# Designing a minibinder for DNA gyrase subunit A

The target is bacterial DNA gyrase subunit A.

Target sequence: ERAHILQGLLIALDNIDEVIKIIRASKNVADAKAELMERFALSDAQAQAIVDMRLRALTGLERERLEAEYAELMEKITELKAILADEKKLLG

Starting binder sequence: SDDELVELLEEAFETLLELYELTENLPVIKRAARLFVRLARSGRIEKIEKVVEELEELIKMLKENPEEISEEDVEEFIDEAEKEVQ

The predicted pose of the binder on its target:
Amino acid sequence: ERAHILQGLLIALDNIDEVIKIIRASKNVADAKAELMERFALSDAQAQAIVDMRLRALTGLERERLEAEYAELMEKITELKAILADEKKLLG
Amino acid sequence: SDDELVELLEEAFETLLELYELTENLPVIKRAARLFVRLARSGRIEKIEKVVEELEELIKMLKENPEEISEEDVEEFIDEAEKEVQ
């Protein structure tokens, strides 16, 4: 399984200019995967790995922002739970 | 091991994609990609890690001070990485 992914990564690196063009020209993940699979005879798993890596690389700043938003939301949830716990005590 | 190599090549690929978004210098990206493939096929895993770290530093410099890094500087970075692993 890991060897299969390794093979896909090597194919992508050997053809990185075309891979980049496909990913940038595609309107969605499904189109990008389909083109990669057809052009380079990649499996679905190999094409998914390539698209996932592009998403991580191209949305690194966006990912950091989303992770920060998630962390902030989790802090708010924790804070609200504490407020509700205190409210029960006050009503007692 | 295969797991270590896959993880390094995944990081290398992500690094190249990020470098492309920052520079749009496709020739440099193709050179770096071919270097990673040569290193992987030759079993030079430690050199892959070293080149990835160097590219991550270049990306950091481009994000922090883009006006200080010229296209020639990016190309020179790749030239040196290629020479180092020859």
């Amino acid at each position: 399984e890991r060897a299969h992914i390794l093979q896909g990564l090597l194919i992508a690196l050997d053809n990185i200019d075309e891979v980049i063009k496909i990913i940038r020209a595609s309107k969605n993940v499904a189109d990008a995967k389909a083109e990669l699979m057809e052009r380079f005879a990649l499996s679905d798993a190999q094409a998914q790995a390539i698209v996932d890596m592009r998403l991580r690389a191209l949305t690194g700043l966006e990912r950091e922002r989303l992770e920060a938003e998630y962390a902030e939301l989790m802090e708010k949830i924790t804070e609200l739970k504490a407020i509700l716990a205190d409210e029960k005590k006050l009503l007692g | 091991s295969d797991d270590e190599l896959v993880e390094l090549l995944e990081e290398a690929f992500e690094t190249l994609l990020e470098l492309y978004e920052l520079t749009e210098n496709l020739p440099v990206i193709k050179r770096a990609a071919r270097l990673f493939v040569r290193l992987a096929r030759s079993g030079r895993i430690e050199k892959i890690e070293k080149v990835v770290e160097e590219l991550e530093e270049l990306i950091k410099m481009l994000k922090e001070n883009p006006e200080e890094i010229s296209e020639e500087d990016v190309e020179e970075f790749i030239d040196e990485a290629e020479k180092e692993v020859q």

All structures and changes in binding described here are computed predictions, not measurements.

## Contacts along the first two helices

The first candidate carries Glu7Lys, in binder helix 1, where the glutamate only grazes target Arg2. The mutation is predicted to be tolerated, and the starting design remains the running best. Lysine is just as distant, which probably explains why reversing the charge matters so little.

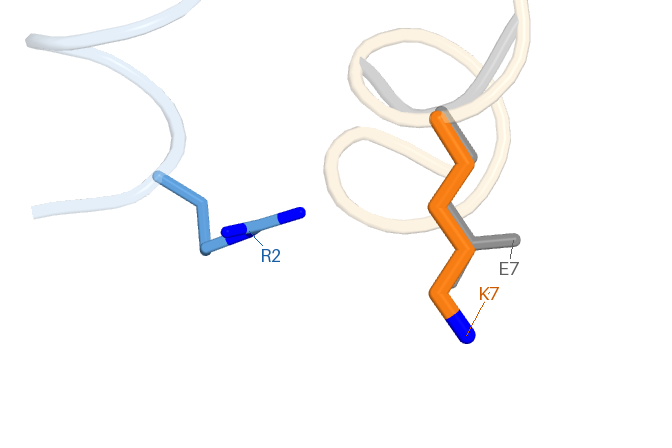
Glu7Lys beside target Arg2, with the old side chain in gray, the new one in orange and the target in blue. The close-ups each come from a single predicted structure, whose polar contacts are dashed; the text follows the consensus of the predictions, so the two can differ.

Next comes Glu14Asp + Val37Thr. Binder Glu14 rests against target Met53 and forms a salt bridge with Arg56, while Val37, in helix 2, contacts target Leu10, Leu13 and Asp14. The modelled interface deteriorates, so neither is kept. The shorter aspartate pairs with target Arg54 instead, and the more polar threonine loses target Asp14. Either change could be responsible.

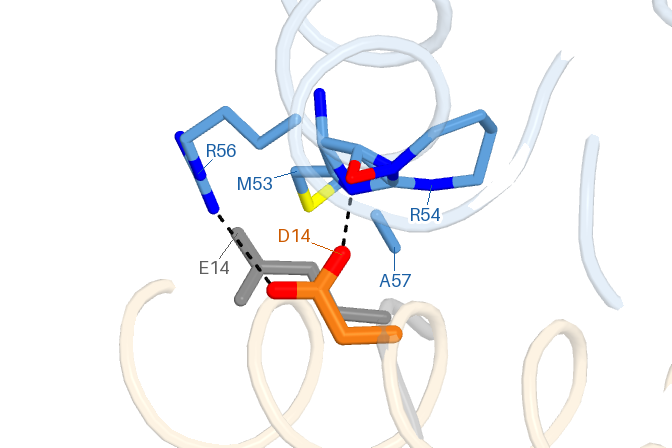
Glu14Asp with target Met53, Arg54, Arg56 and Ala57.

Leu17Ile + Ala33Asn changes a helix 1 leucine lying against target Ile20, Arg54 and Ala57, and a helix 2 alanine facing target Leu13 and Ile16. The pair is predicted to be severely damaging and is discarded. No reliable binding arrangement emerges. Isoleucine's branching near the backbone may fit poorly, or asparagine may be too large and polar for its greasy surroundings.

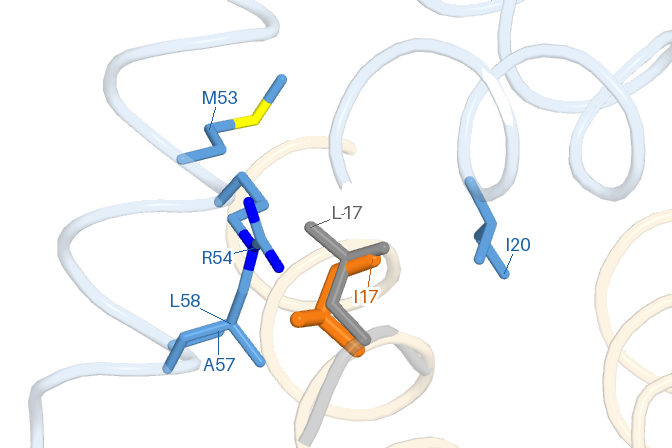
Leu17Ile, overlaid on the earlier pose, with target Ile20, Arg54 and Ala57.

In Lys30Leu + Ala40Met, the lysine touches target Ile16 and pairs with Asp17, whereas the alanine scarcely reaches target Leu10. This candidate is set aside because the modelled interface deteriorates. Methionine gains target Leu6 and Leu10, but leucine hardly meets the lysine's partners, and binder Glu10 loses target Leu9. The missing salt bridge plausibly outweighs the added packing.

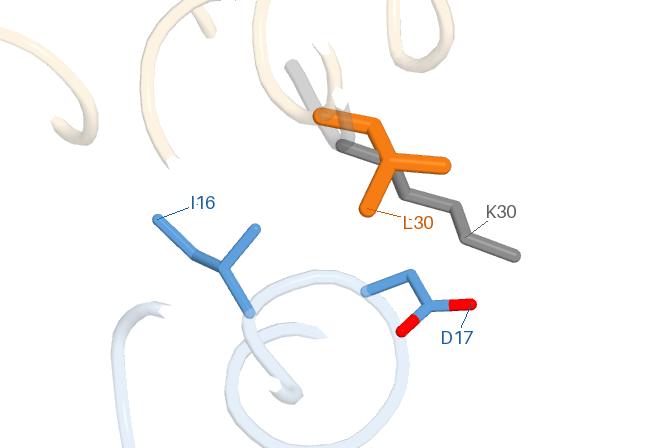
Lys30Leu with target Ile16 and Asp17.

Val6Arg + Tyr20Phe alters two helix 1 residues: the valine contacts target Arg2 and Leu6, and the tyrosine lies on target Ile20 and Arg24. Both together are predicted to be tolerated, leaving the running best unchanged. Phenylalanine keeps the same partners, suggesting that the hydroxyl is dispensable. Arginine trades target Leu6 for Ile5 and brings its positive charge near Arg2, apparently at little net cost.

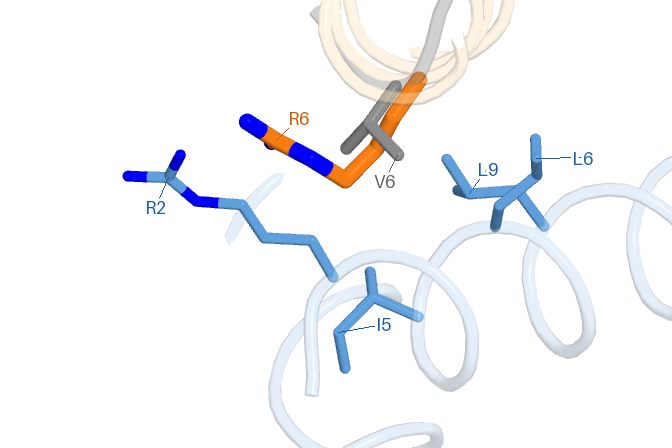
Val6Arg with target Arg2, Ile5, Leu6 and Leu9.

Asp3Tyr replaces the binder's salt-bridge partner for target Arg2. The modelled interface holds steady, and the aspartate stays. Tyrosine rests against the same arginine, so packing may substitute for charge pairing here.

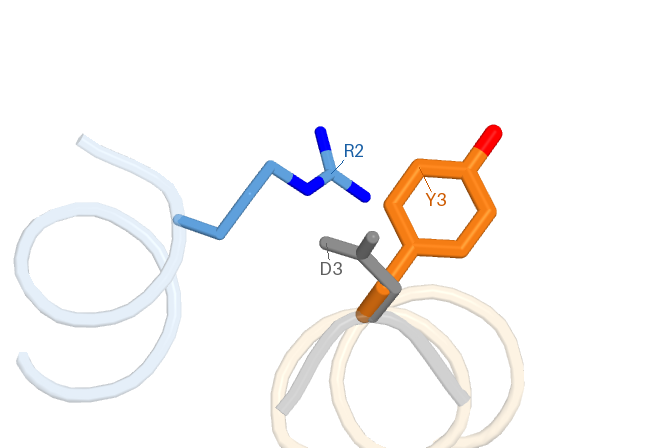
Asp3Tyr with target Arg2.

Glu14Ala + Lys30Arg + Val37Lys revisits the binder's salt bridges to target Arg56 and Asp17, along with the valine over target Leu10, Leu13 and Asp14. The combination is predicted to be damaging and is dropped. Arginine preserves the contacts at position 30, but alanine cannot form a salt bridge. The new lysine abandons both target leucines and pairs with Asp14, which binder Arg41 loses. Reduced hydrophobic packing is one likely cost.

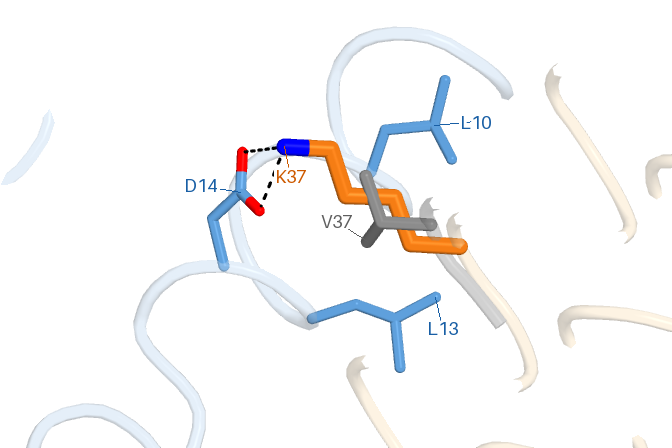
Val37Lys with target Leu10, Leu13 and Asp14.

Leu26Met changes a helix 2 residue that touches target Asp17. With the modelled interface essentially level, the starting design is still the running best. The longer methionine also reaches target Ile20, but this seems to add little.

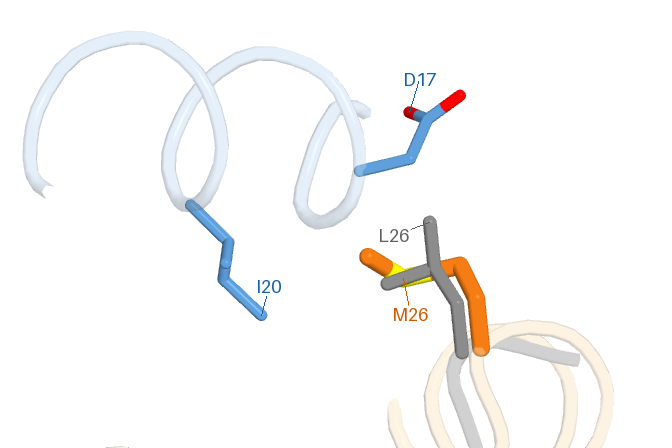
Leu26Met with target Asp17 and Ile20.

## The middle of helix 1

The next candidate is Phe13Leu + Glu18Gln + Ile59Val. Binder Phe13 contacts target Ala12, Leu13, Ile16, Ile50 and Met53, Glu18 just brushes target Ala57, and Ile59, in helix 3, has no lasting target contact. The modelled interface improves, making this the running best.

Leucine retains only target Leu13 and Met53, and valine stays out of contact. Glutamine hydrogen-bonds to the backbone of target Ala57 and packs against Ala57 and Leu61. Its amide can donate a hydrogen bond, unlike a charged glutamate. That is an attractive explanation, although the smaller leucine may also help the helix settle.

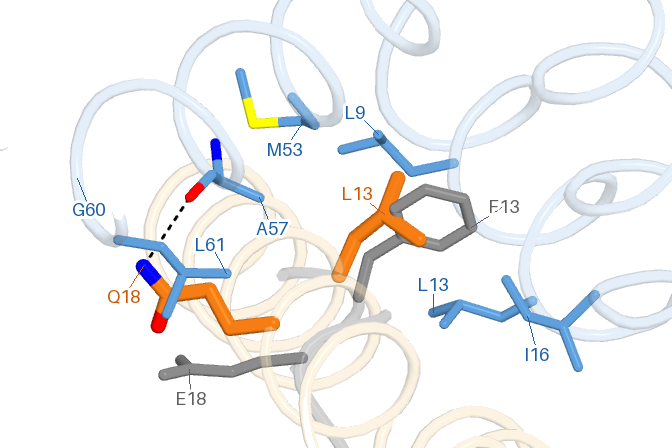
Phe13Leu + Glu18Gln with target Leu13, Met53, Ala57 and Leu61.

Leu17Phe enlarges a binder side chain that now sits among target Ile20, Met53 and Arg54. It is predicted to be advantageous and joins the running best. The ring keeps these partners and adds target Val19, while binder Leu13 gains target Ile50. Phenylalanine probably fills this largely hydrophobic hollow more completely.

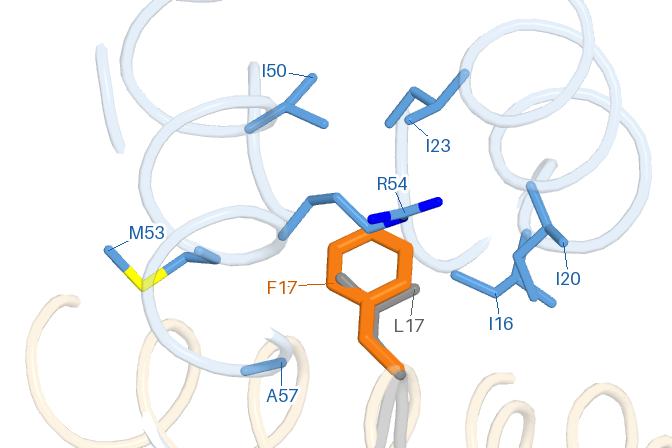
Leu17Phe with target Ile20, Ile50, Met53 and Arg54.

Phe17Glu puts an acid in place of the ring contacting target Val19, Ile20, Met53 and Arg54. The modelled interface deteriorates drastically, and phenylalanine is retained. No dependable pose is found. Burying a charge among nonpolar side chains is probably too costly, even with target Arg54 nearby.

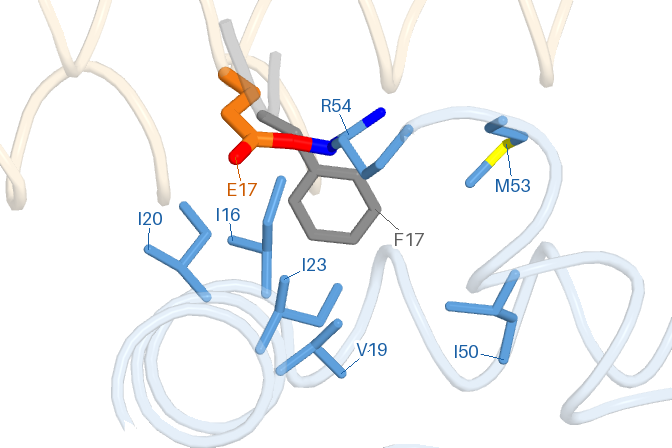
Phe17Glu with target Val19, Ile20, Met53 and Arg54.

Glu14Val replaces a residue that contacts target Met53 and Ala57 and pairs with Arg56. The prediction is that it is tolerated, though it is not carried forward. Valine touches the same residues without a salt bridge, so packing seems sufficient. This casts some suspicion on the Val37 mutations in the earlier candidates that changed both positions, although aspartate and alanine may simply pack less well than valine.

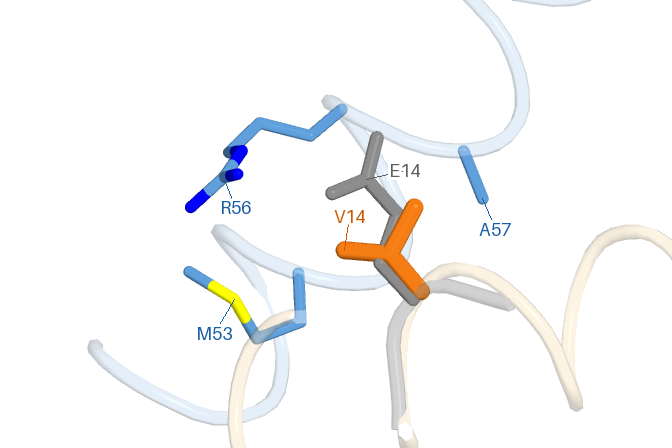
Glu14Val with target Met53, Arg56 and Ala57.

Phe17Ala trims the ring between target Val19, Ile20, Met53 and Arg54 to a methyl group. This is predicted to be highly damaging and is rejected. Again the binder finds no convincing placement. Since alanine introduces no charge, the site appears to need bulk as well as nonpolar character.

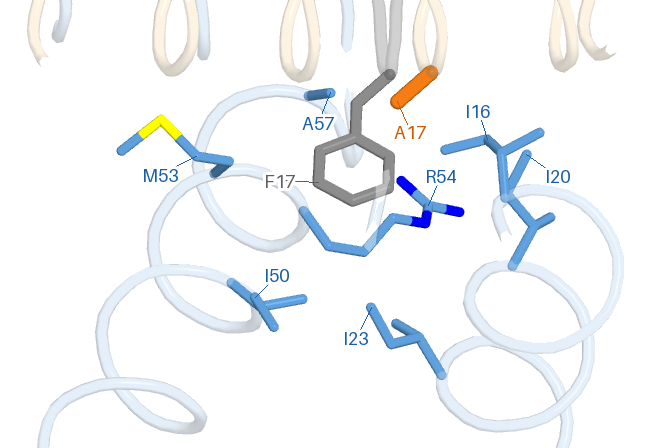
Phe17Ala with target Ile20, Ile23, Met53 and Arg54.

## The ends of helix 1 and the neighboring helices

Asp2Glu + Glu21Asp lengthens one binder acid and shortens another. Asp2 only skims target Arg2, Ala3 and Leu6, while Glu21 pairs with target Arg24 and Arg54 and touches Leu58 and Leu61. Little changes in the modelled interface, and the running best stands. The new glutamate settles against target Arg2 and Ala3. The aspartate loses target Leu58 but keeps its salt bridges, suggesting that charge matters more than length at position 21.

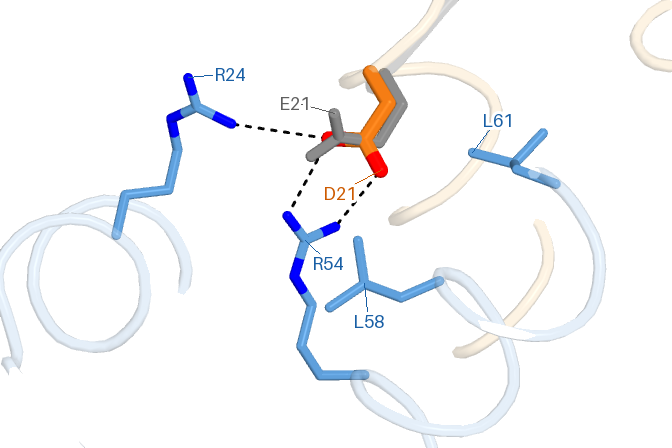
Glu21Asp with target Arg24, Arg54, Leu58 and Leu61.

Leu26Met + Lys63Ile combines the earlier mutation beside target Asp17 with one in helix 3, where the lysine contacts target Leu61 and pairs with Glu64. The pair is predicted to be advantageous, and both enter the running best. Methionine again reaches target Ile20. Isoleucine gives up the salt bridge but packs against target Leu61, Glu64 and Arg65. Because Leu26Met alone was neutral, isoleucine is the likelier contributor, though that comparison used an earlier binder.

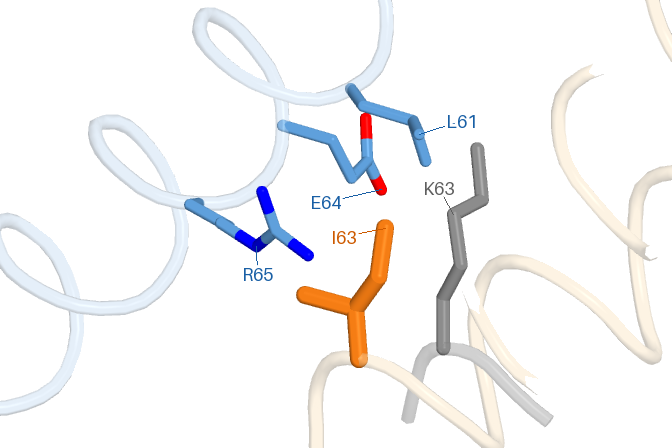
Lys63Ile with target Leu61, Glu64 and Arg65.

Val6Leu extends the binder side chain touching target Arg2 and Leu6. It is predicted to be tolerated, with no gain, so valine remains. Leucine adds target Ile5 and Leu9, but the binder's own Leu9 loses contact with target Leu9. The packing may merely be redistributed.

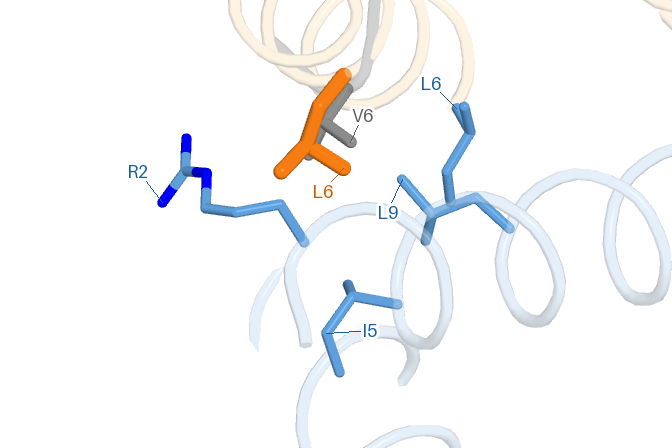
Val6Leu with target Arg2, Ile5, Leu6 and Leu9.

## Across the binding face

Gln18Phe + Glu24Trp + Ala33Tyr introduces three aromatic residues. Binder Gln18 hydrogen-bonds to target Ala57 and touches Leu61, Glu24 in the loop barely meets target Arg24, and Ala33 faces target Leu13 and Ile16. The modelled interface deteriorates sharply, and none is adopted. Without a trustworthy pose, the cause is uncertain. Phenylalanine cannot make the hydrogen bond, and tyrosine may crowd a space suited to alanine.

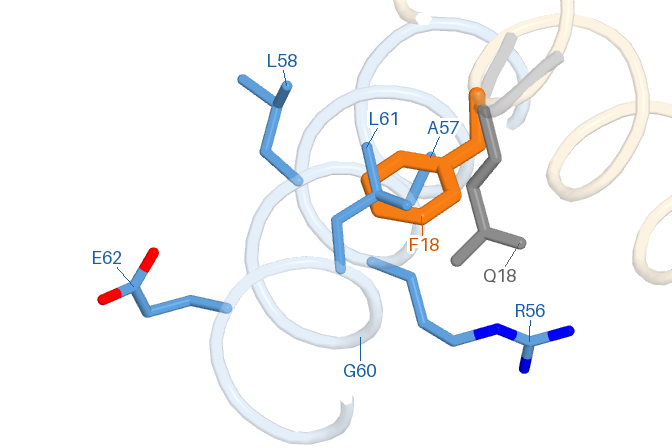
Gln18Phe, overlaid on the earlier pose, with target Ala57, Gly60 and Leu61.

Glu10Gln removes the charge from a helix 1 residue lying against target Leu9 and Met53. The mutation is predicted to be damaging, so glutamate stays. Glutamine loses target Met53, which binder Glu14 picks up, and binder Leu13 loses target Ile50. Local packing may have loosened, but the contacts do not show why the charge matters.

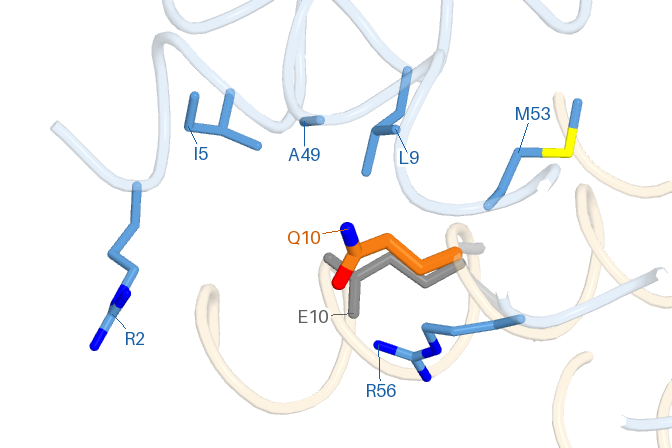
Glu10Gln with target Arg2, Leu9, Met53 and Arg56.

Asp3Glu + Leu16Met + Phe17Asn alters the binder's salt bridge to target Arg2, a leucine that hardly touches target Leu13, and the ring now contacting target Val19, Ile20, Ile23, Met53 and Arg54. The combination is predicted to be very damaging and is not kept. Glutamate loses the salt bridge, methionine stays peripheral, and asparagine only grazes target Ile20 and Arg54. Given the single mutations at position 17, losing the ring is the probable main cause.

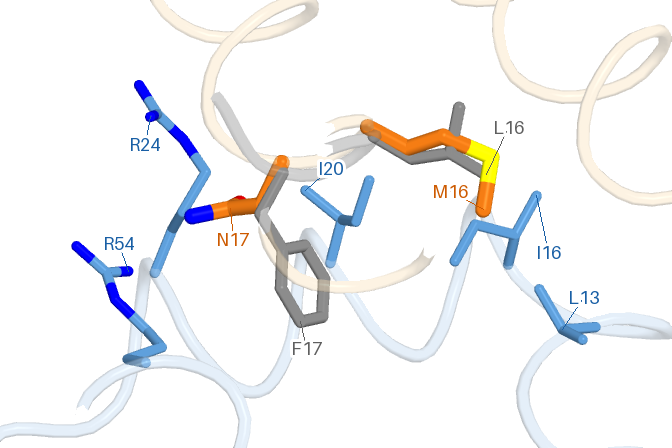
Phe17Asn + Leu16Met, with the old binder overlaid on the new pose, near target Leu13, Ile20 and Arg54.

## The complete interface

The best design overall carries Phe13Leu + Leu17Phe + Glu18Gln + Leu26Met + Ile59Val + Lys63Ile. Its interface is confidently modelled, and it is predicted to bind far better than the starting design.

Final binder sequence: SDDELVELLEEALETLFQLYELTENMPVIKRAARLFVRLARSGRIEKIEKVVEELEELVKMLIENPEEISEEDVEEFIDEAEKEVQ

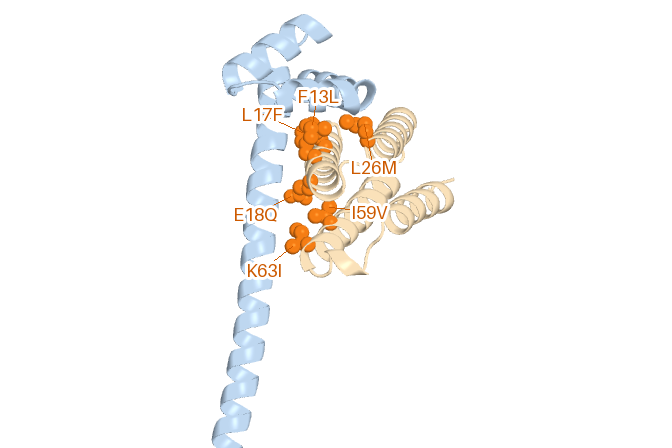
The final complex, with the target in pale blue, the binder in pale orange and the changed side chains as orange spheres.

Above all, the predictions favor a large hydrophobic residue at binder position 17, facing target Val19, Ile20, Ile23, Met53 and Arg54. Phenylalanine does best among those tried, and small, polar or charged replacements should be avoided.

Around this anchor, the favored design uses leucine at binder position 13, glutamine at 18 to hydrogen-bond to target Ala57, and isoleucine at 63 against target Leu61, Glu64 and Arg65. Each arrived with other mutations, so its individual value is less certain. Glutamate is preferred over glutamine at position 10, and either acid at 21 pairs with target Arg24 and Arg54.

On binder helix 2, combined mutations tentatively argue for a positive charge at position 30 opposite target Asp17, a small residue at 33, and a nonpolar one at 37 over target Leu13. Binder positions 3, 6, 7 and 26 are more forgiving, and added contact there brings no clear predicted benefit by itself.